The target is THEM4, an acyl-coenzyme A thioesterase from Selenomonadales, possibly represented here by a single domain. Its binding site combines an exposed strand edge with a neighboring helix and several loops.

Target sequence: MCFACGKHNPIGLKLEFHEEQDTYRTTFTAGPEHQGYDGIVHGGIVSTLLDEVMARYLYAKGHNAVTARLDVRFKKPTPIGEPLFITGKITGQRGNMVELNGTIELADGTVTAQAKATVAVLED

The starting design is a 66-residue minibinder: SDELKPDEARVRVDILKLPGTLEERAYEFYRRAGEANDRPNGMPPEEARRKAEEIARILARLWVAR

Backbone model:
């Protein structure tokens, strides 16, 4: 049903990001087309949200970047149908490699997923 | 904390070290992410595998298109 609705209709996650101090943030409410098990966001979609907030932060800072390592922890089921709060933060840098953390939280502060990423900044 | 609890799942991949094109590497990561989220009392294993593969193909295409 969800991903079979269009051959060249990428499921455009229309995410709007904003920087708040030293973090990058977005919100997203998943629908049935994003679920894996009934009522639960598919692990690939969870991972995409985390990678997007982290990679887009580097793009917002003017860098071309490619994710070199991605480590996702699924701590609790991420439900569809309610707002998810996705945050990315730069935690370190060594040469052209940037380390980031990401989280997905529910409105009550429950963390459902976490990520650590190593992203390679590409030189022009 | 970095400690993985018994009811948690984890996918950790050195994406640039995987064989293949960037799309194939992204596919493998997303396929593993879908399967890692496979928990007891969920979808039957074969159905979960098919769903993970279907979604991974879509996400890999989006990955390389951005």
């Amino acid at each position: 049903m969800c991903f079979a609705c269009g051959k060249h209709n990428p499921i455009g996650l229309k995410l709007e990001f904003h920087e708040e101090q030293d973090t990058y943030r977005t919100t997203f409410t998943a629908g049935p087309e994003h679920q894996g098990y009934d009522g639960i966001v598919h692990g690939g979609i969870v991972s995409t949200l985390l990678d997007e907030v982290m990679a887009r932060y580097l793009y917002a800072k003017g860098h071309n970047a490619v994710t070199a390592r991605l480590d996702v922890r699924f701590k609790k089921p991420t439900p569809i149908g309610e707002p998810l709060f996705i945050t990315g933060k730069i935690t370190g840098q060594r040469g052209n490699m940037v380390e980031l953390n990401g989280t997905i939280e529910l409105a009550d502060g429950t963390v459902t997923a976490q990520a650590k990423a190593t992203v390679a900044v590409l030189e022009d | 904390s970095d400690e993985l609890k018994p009811d948690e799942a984890r996918v950790r991949v050195d994406i640039l070290k995987l064989p293949g094109t960037l799309e194939e590497r992204a596919y493998e990561f997303y396929r593993r992410a879908g399967e890692a989220n496979d928990r007891p009392n969920g979808m039957p294993p074969e159905e979960a595998r098919r769903k993970a593969e279907e979604i991974a193909r879509i996400l890999a295409r989006l990955w390389v298109a951005r």

The binder's strand pairs backbone to backbone with the target's Ala68 to Phe74, while its two helices cover the target's surface around His42, Gly44 and Ser47. Each step mutates the best binder so far, called the parent. All structures and effects described here come from computation and are untested at the bench.

## Step 1: E8P+E54Q+L59F

Does E8P+E54Q+L59F make this binder stickier to the target?

Prediction: No, far less sticky. Proline removes the salt bridges from the binder's Glu8 to the target's Arg73 and Lys75. On the second helix, Phe59 keeps leucine's contact with target Ile45 but trades Gly44 for Ile11, while position 54 makes no lasting contact either way. The binder shifts and loses hydrogen bonds at its N-terminus. Lost charge pairing and added bulk could both contribute.

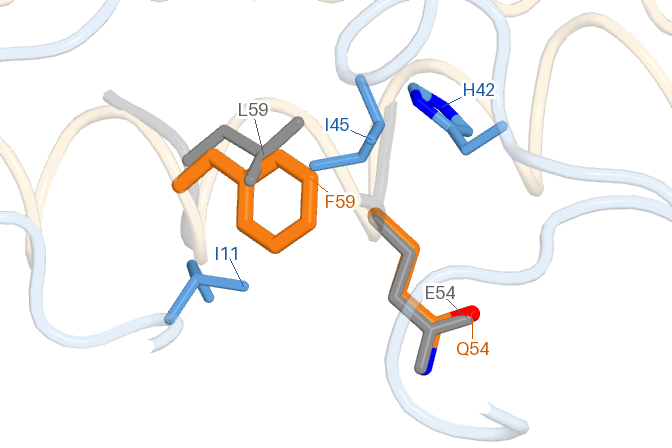
L59F and E54Q near target Ile11, His42 and Ile45, with the old binder overlaid on the new pose (old side chains gray, new ones orange, target residues blue). These views use one predicted model apiece and draw its polar contacts as dashes; a bond that most other predictions lack is treated as absent in the text.

## Step 2: E8Q+R12A+A52S

Would E8Q+R12A+A52S be a gain or a loss for binding?

Prediction: A loss. The binder's Gln8 still rests against target Lys75 but cannot form salt bridges. Ala12 removes a positive charge near target Arg69, and Ser52 gains hydrogen bonds to target His42. These apparent benefits may be outweighed by the missing Glu8 charge.

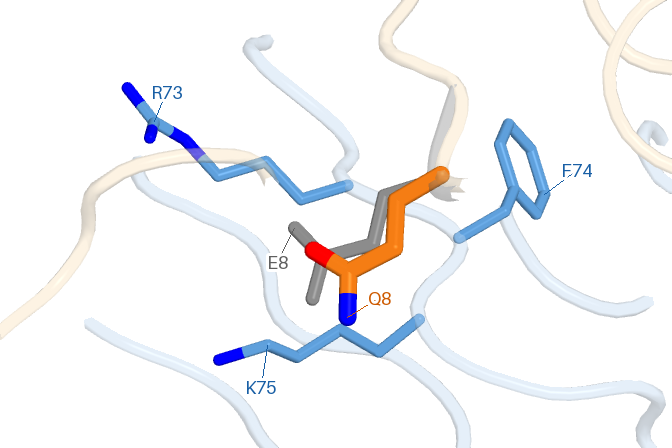
E8Q beside target Arg73, Phe74 and Lys75.

## Step 3: N41H

What happens to binding in the N41H variant?

Prediction: It likely goes down. The binder's Asn41, on the first helix, has no persistent contact, whereas histidine lies against the target's Tyr37, Ile40 and Pro77. That extra packing does not explain the decline.

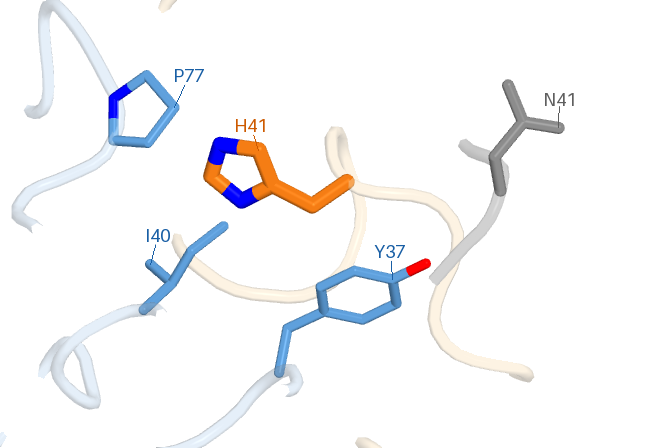
N41H with target Tyr37, Ile40 and Pro77, the old binder overlaid on the new pose.

## Step 4: D38W+E54L+L59S

Would one anticipate D38W+E54L+L59S to bind less well than the parent?

Prediction: Yes, weaker binding is anticipated. The binder's Asp38 only grazes target Tyr37, while tryptophan reaches Lys76 and Pro77. Binder Leu54 stays off the interface. Ser59 exchanges leucine's packing on target Gly44 and Ile45 for a hydrogen bond to Thr48, perhaps a poor trade on a nonpolar patch.

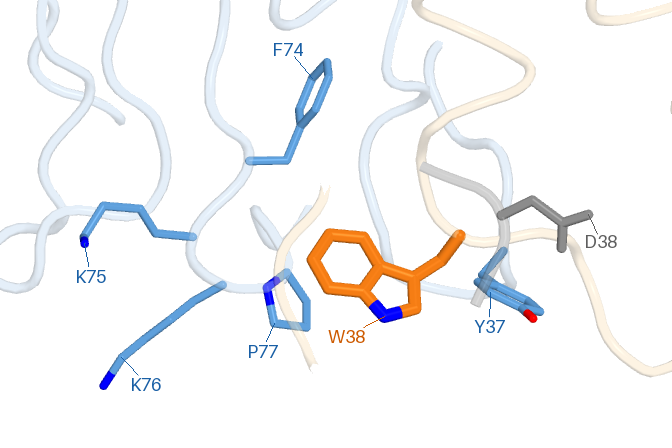
D38W among target Tyr37, Lys76 and Pro77.

## Step 5: N37Y+I55T

Does N37Y+I55T make the binder stickier?

Prediction: No, about equally sticky. At binder position 37, tyrosine replaces a hydrogen bond to the target's Val41 backbone with one to Thr78, and adds packing on Ile40 and His42. The smaller Thr55 keeps target His42 but loses Phe3. The mutations may offset each other, or both may matter little. The starting design remains the parent.

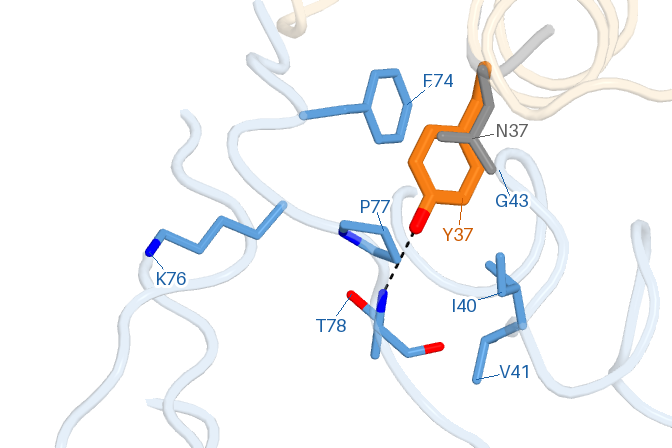
N37Y with target Ile40, Val41, Phe74 and Thr78.

## Step 6: N37G

Would N37G be a gain or a loss?

Prediction: A gain. Glycine gives up the hydrogen bond to target Val41 and only brushes Gly43 and Phe74, while the binder's Leu59 picks up target Thr48. Removing the side chain may let the helices settle differently, although the tolerance of tyrosine argues against simple crowding. N37G is carried forward as the new parent.

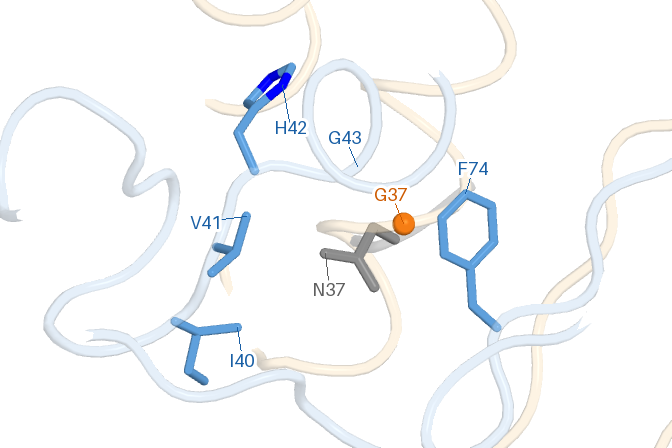
N37G facing target Val41, Gly43 and Phe74.

## Step 7: V11F+I15S+L16I

What happens to binding with V11F+I15S+L16I?

Prediction: It likely drops sharply, and no reliable bound structure emerges. In the parent, the binder's Val11 pairs with the backbone of target Val72, and Ile15 and Leu16 with Ala68; Leu16 also leans on Val66. Changing side-chain size and branching here may disturb the strand pairing, though no single mutation can be blamed.

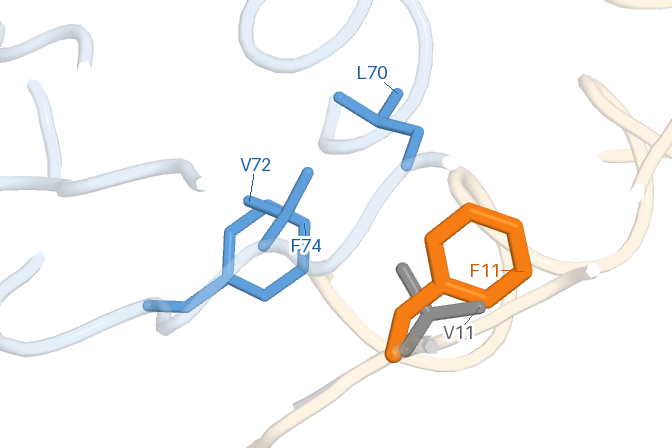
V11F near target Leu70, Val72 and Phe74.

## Step 8: D14Q+I15K+D38Y

Should we expect D14Q+I15K+D38Y to bind less well than the parent?

Prediction: Yes, much weaker binding is expected. The binder's Gln14 loses aspartate's salt bridge to target Arg69. Lys15 keeps its backbone pairing and adds a hydrogen bond to target Thr67, and Tyr38 reaches target Ile40 and Pro77. Salt bridges from binder Glu8 and Arg10 also break, suggesting that charge pairing suffers along the strand.

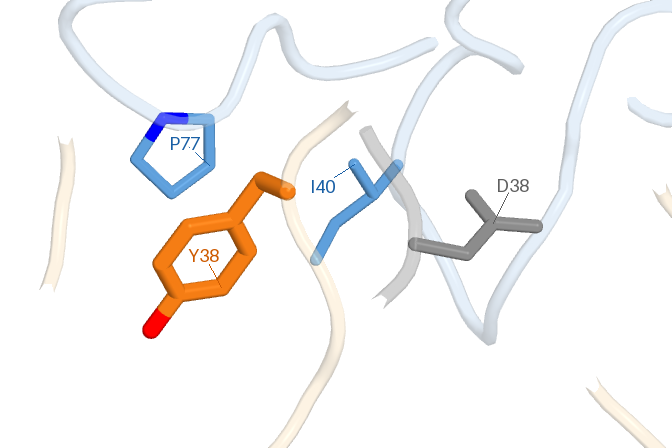
D38Y with target Ile40 and Pro77, the old binder overlaid on the new pose.

## Step 9: R12Q+Y30K+L62M

Does R12Q+Y30K+L62M make the binder stickier?

Prediction: No, less sticky. The binder's Gln12 turns a salt bridge with target Asp71 into a hydrogen bond. Lys30 bonds to target Thr48 but loses the ring that covers Gly44 and Ser47. Met62 keeps target Phe3 and swaps Ile11 for Ala4, Asn9 and Leu13. Replacing an aromatic face with a flexible, charged chain is one plausible cost.

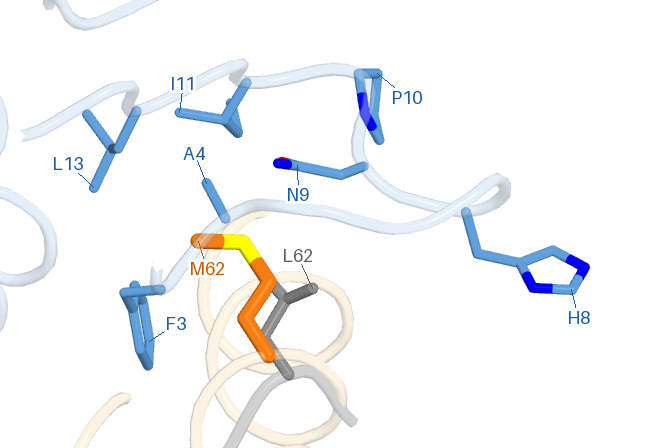
L62M beside target Phe3, Ala4, Asn9, Ile11 and Leu13.

## Step 10: R10N+D14E+F29H

Would R10N+D14E+F29H be a gain or a loss?

Prediction: A large loss, with no dependable placement on the target. In the parent, binder Arg10 and Asp14 form salt bridges with target Asp71 and Arg69, and Phe29 sits against target Ser47 and Leu70. Glutamate keeps its charge but changes the reach, asparagine is neutral, and polar histidine may suit Leu70 poorly. Their separate effects are unknown.

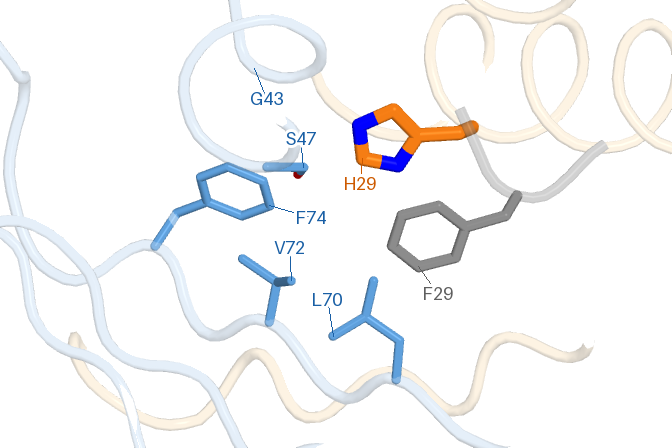
F29H near target Ser47, Leu70 and Val72, the variant overlaid on the earlier pose.

## Step 11: K51Y

What happens to binding in the K51Y variant?

Prediction: It likely falls steeply. The binder's Lys51, on the second helix, lies against target His42. Tyrosine leaves that contact and hydrogen-bonds to the target's Glu33 backbone. Farther away, binder Leu16 loses its backbone pairing with target Ala68, so accommodating the rigid ring may pull the binder out of position.

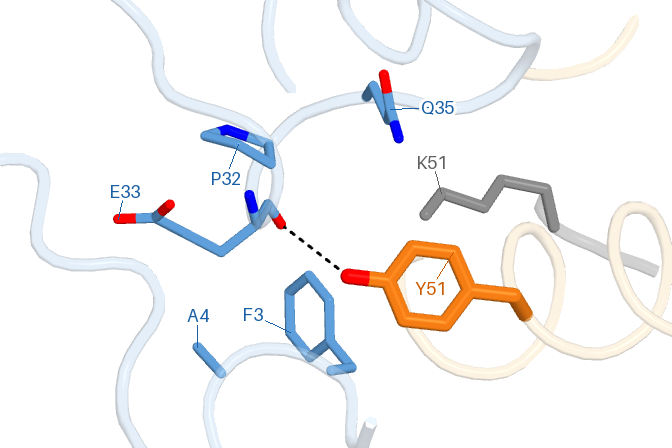
K51Y near target Phe3, Glu33 and Gln35, the old binder overlaid on the new pose.

## Step 12: F29Y+K51L+R66S

Would one anticipate F29Y+K51L+R66S to bind less well than the parent?

Prediction: Yes, weaker binding is anticipated. The binder's Tyr29 keeps its packing and adds a hydrogen bond to target Ser47. Leu51 retains target His42 and gains Gly36. At the C-terminus, Ser66 forfeits arginine's salt bridge to target Asp51, the most evident cost, though it is not tested alone.

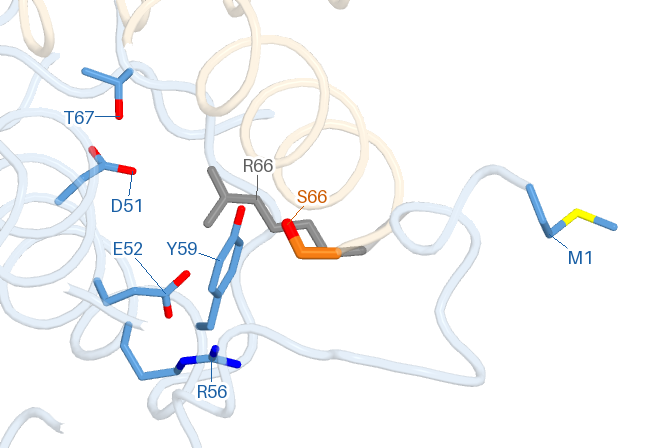
R66S with target Asp51, Glu52 and Tyr59.

## Step 13: L4V

Does L4V make the binder stickier?

Prediction: No, less sticky. Leu4, in the binder's N-terminal loop, lightly touches target Arg73, and the shorter valine loses that contact. Binder Glu8 also loses its salt bridge to Arg73, so leucine may help hold this charged cluster in place.

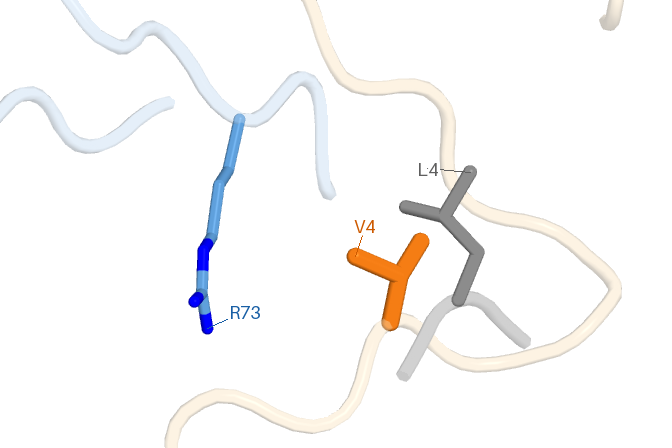
L4V next to target Arg73.

## Step 14: I55L

Would I55L be a gain or a loss?

Prediction: Neither one. Binder Leu55 keeps isoleucine's contact with target His42 and adds Ile45. The two side chains are similar in size and hydrophobicity, and appear interchangeable here. The N37G design remains the parent.

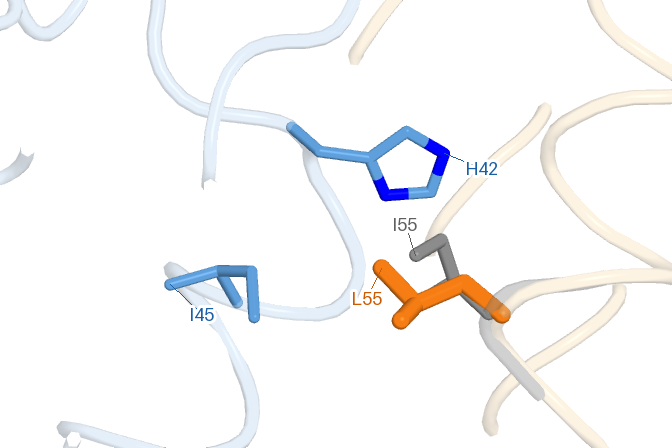
I55L against target His42 and Ile45.

## Step 15: S1A+A33R

What happens to binding with S1A+A33R?

Prediction: It likely plunges, leaving no trustworthy bound arrangement. The parent's Ser1 makes only glancing contact with target Arg73. Its Ala33, on the first helix, faces target Gly43, Gly44, Ser47 and Phe74. A long, charged arginine probably fits that uncharged spot badly, making it the likelier cause.

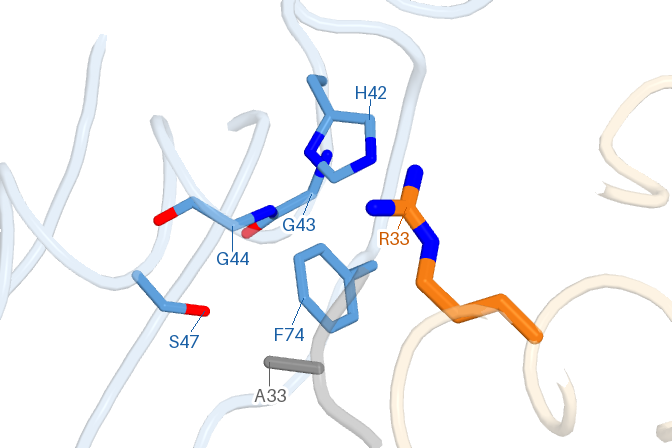
A33R facing target Gly43, Gly44, Ser47 and Phe74, the variant overlaid on the earlier pose.

## Step 16: A33V+A52V

Should we expect A33V+A52V to bind less well than the parent?

Prediction: Yes, weaker binding is expected. Binder Val33 presses more closely on target Ser47 and Phe74, while Val52, like alanine, only skims target His42. The binder's Tyr30 and Leu59 lose target Ser47 and Thr48, respectively. As with arginine, extra bulk at position 33 may hold the helix away.

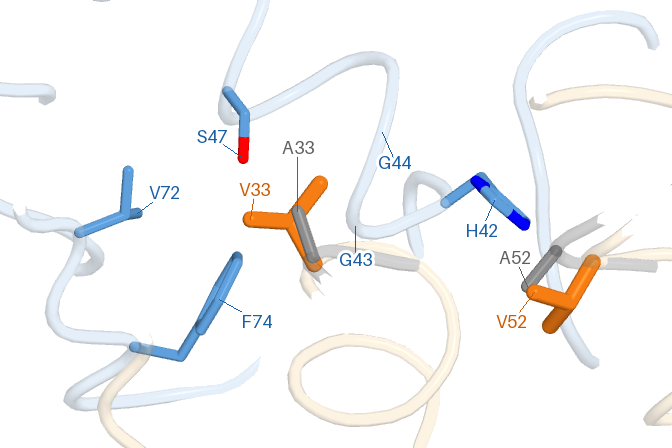
A33V and A52V near target His42, Ser47 and Phe74.

## Step 17: A9S

Does A9S make the binder stickier?

Prediction: No, about equally sticky. Serine on the binder's strand loses alanine's packing against target Phe74 but keeps the backbone hydrogen bond, which seems to be what counts here. The mutation is not kept.

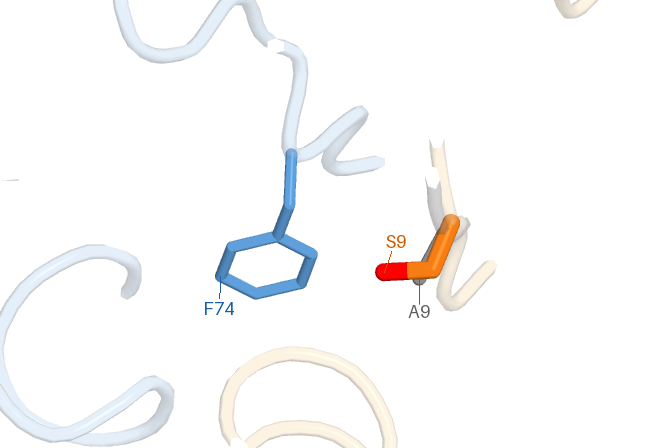
A9S beside target Phe74.

## Step 18: Y30F+N41H+I55R

Would Y30F+N41H+I55R be a gain or a loss?

Prediction: A gain. Binder Arg55 still lies along target His42 and now hydrogen-bonds to the backbone of Glu33 and Gln35, a natural job for its long, donor-rich side chain. Phe30 sits more lightly than tyrosine on target Gly44, Ser47 and Thr48. His41 adds target Pro77 to this parent's contacts with Tyr37 and Ile40.

Since N41H alone is unfavorable in the starting design, the benefit may come from its companions or the changed background. All three mutations enter the new parent.

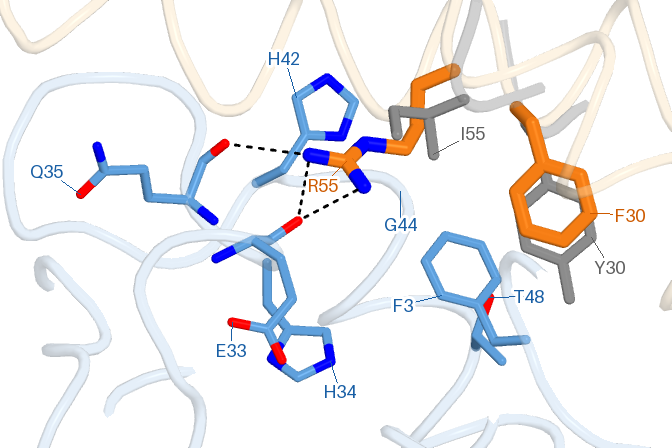
I55R and Y30F with target Glu33, Gln35, His42, Gly44 and Thr48.

## Step 19: R10E+K51L

What happens to binding with R10E+K51L?

Prediction: It likely goes up. The binder's Arg10 pairs with target Asp71 but also sits near the like-charged Arg73. Glutamate gives up the first interaction and turns the second into a salt bridge. Leu51 trades lysine's hydrogen bond to target Gly36 for packing on Gly36 and His42, as in step 12. Either mutation could contribute, and both are kept.

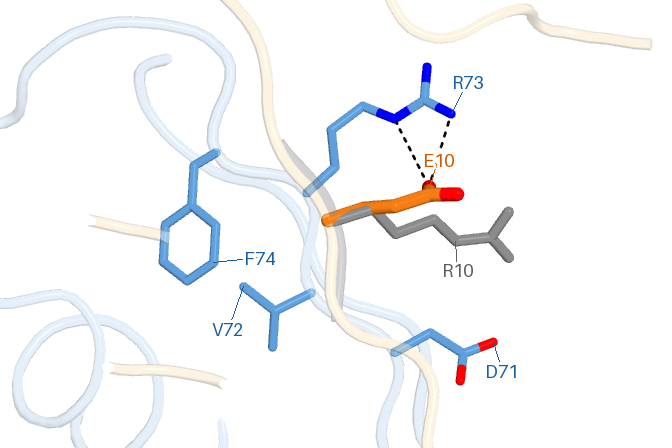
R10E alongside target Asp71 and Arg73.

## What this target wants

The best design carries R10E+Y30F+N37G+N41H+K51L+I55R. It is predicted to bind far better than the start, with a confidently modelled interface.

Final sequence: SDELKPDEAEVRVDILKLPGTLEERAYEFFRRAGEAGDRPHGMPPEEARRLAEERARILARLWVAR

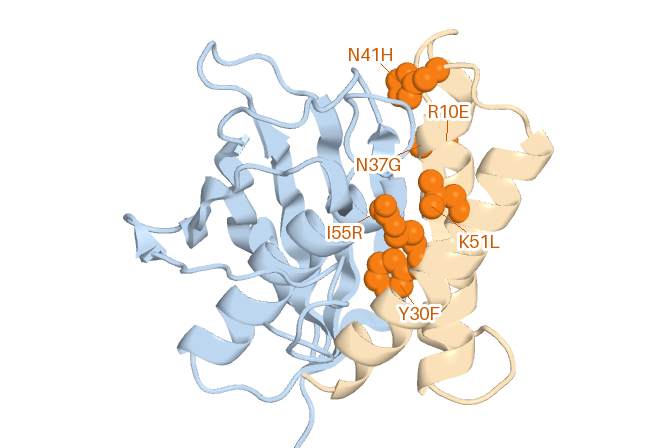
The whole final complex, with the target pale blue, the binder pale orange and side chains that differ from the start as orange spheres.

The predictions favor an intact strand pairing, made by binder residues 9, 11, 13, 15 and 16, with acidic side chains alongside it. Binder Glu8, Glu10 and Asp14 meet the target's Lys75, Arg73 and Arg69, with Leu4 apparently supporting Arg73. At the other end, binder Arg66 complements target Asp51 and Glu52.

On the binder's first helix, the favored pattern is phenylalanine at 29 and 30, a small alanine at 33 and glycine at 37. On the second, Leu51 and Arg55 meet target His42, with the arginine reaching nearby backbone, while Leu59 and Leu62 cover target Gly44, Phe3 and Ile11. Most of these preferences come from combined mutations and remain tentative.

The predictions argue against tyrosine at binder position 51 and valine at 4 and, less directly, against bulk at 33, large aromatics at 38, or removing the charges at 8, 14 and 66. Added contacts are a poor guide, especially when they come at the expense of the strand pairing or its salt bridges.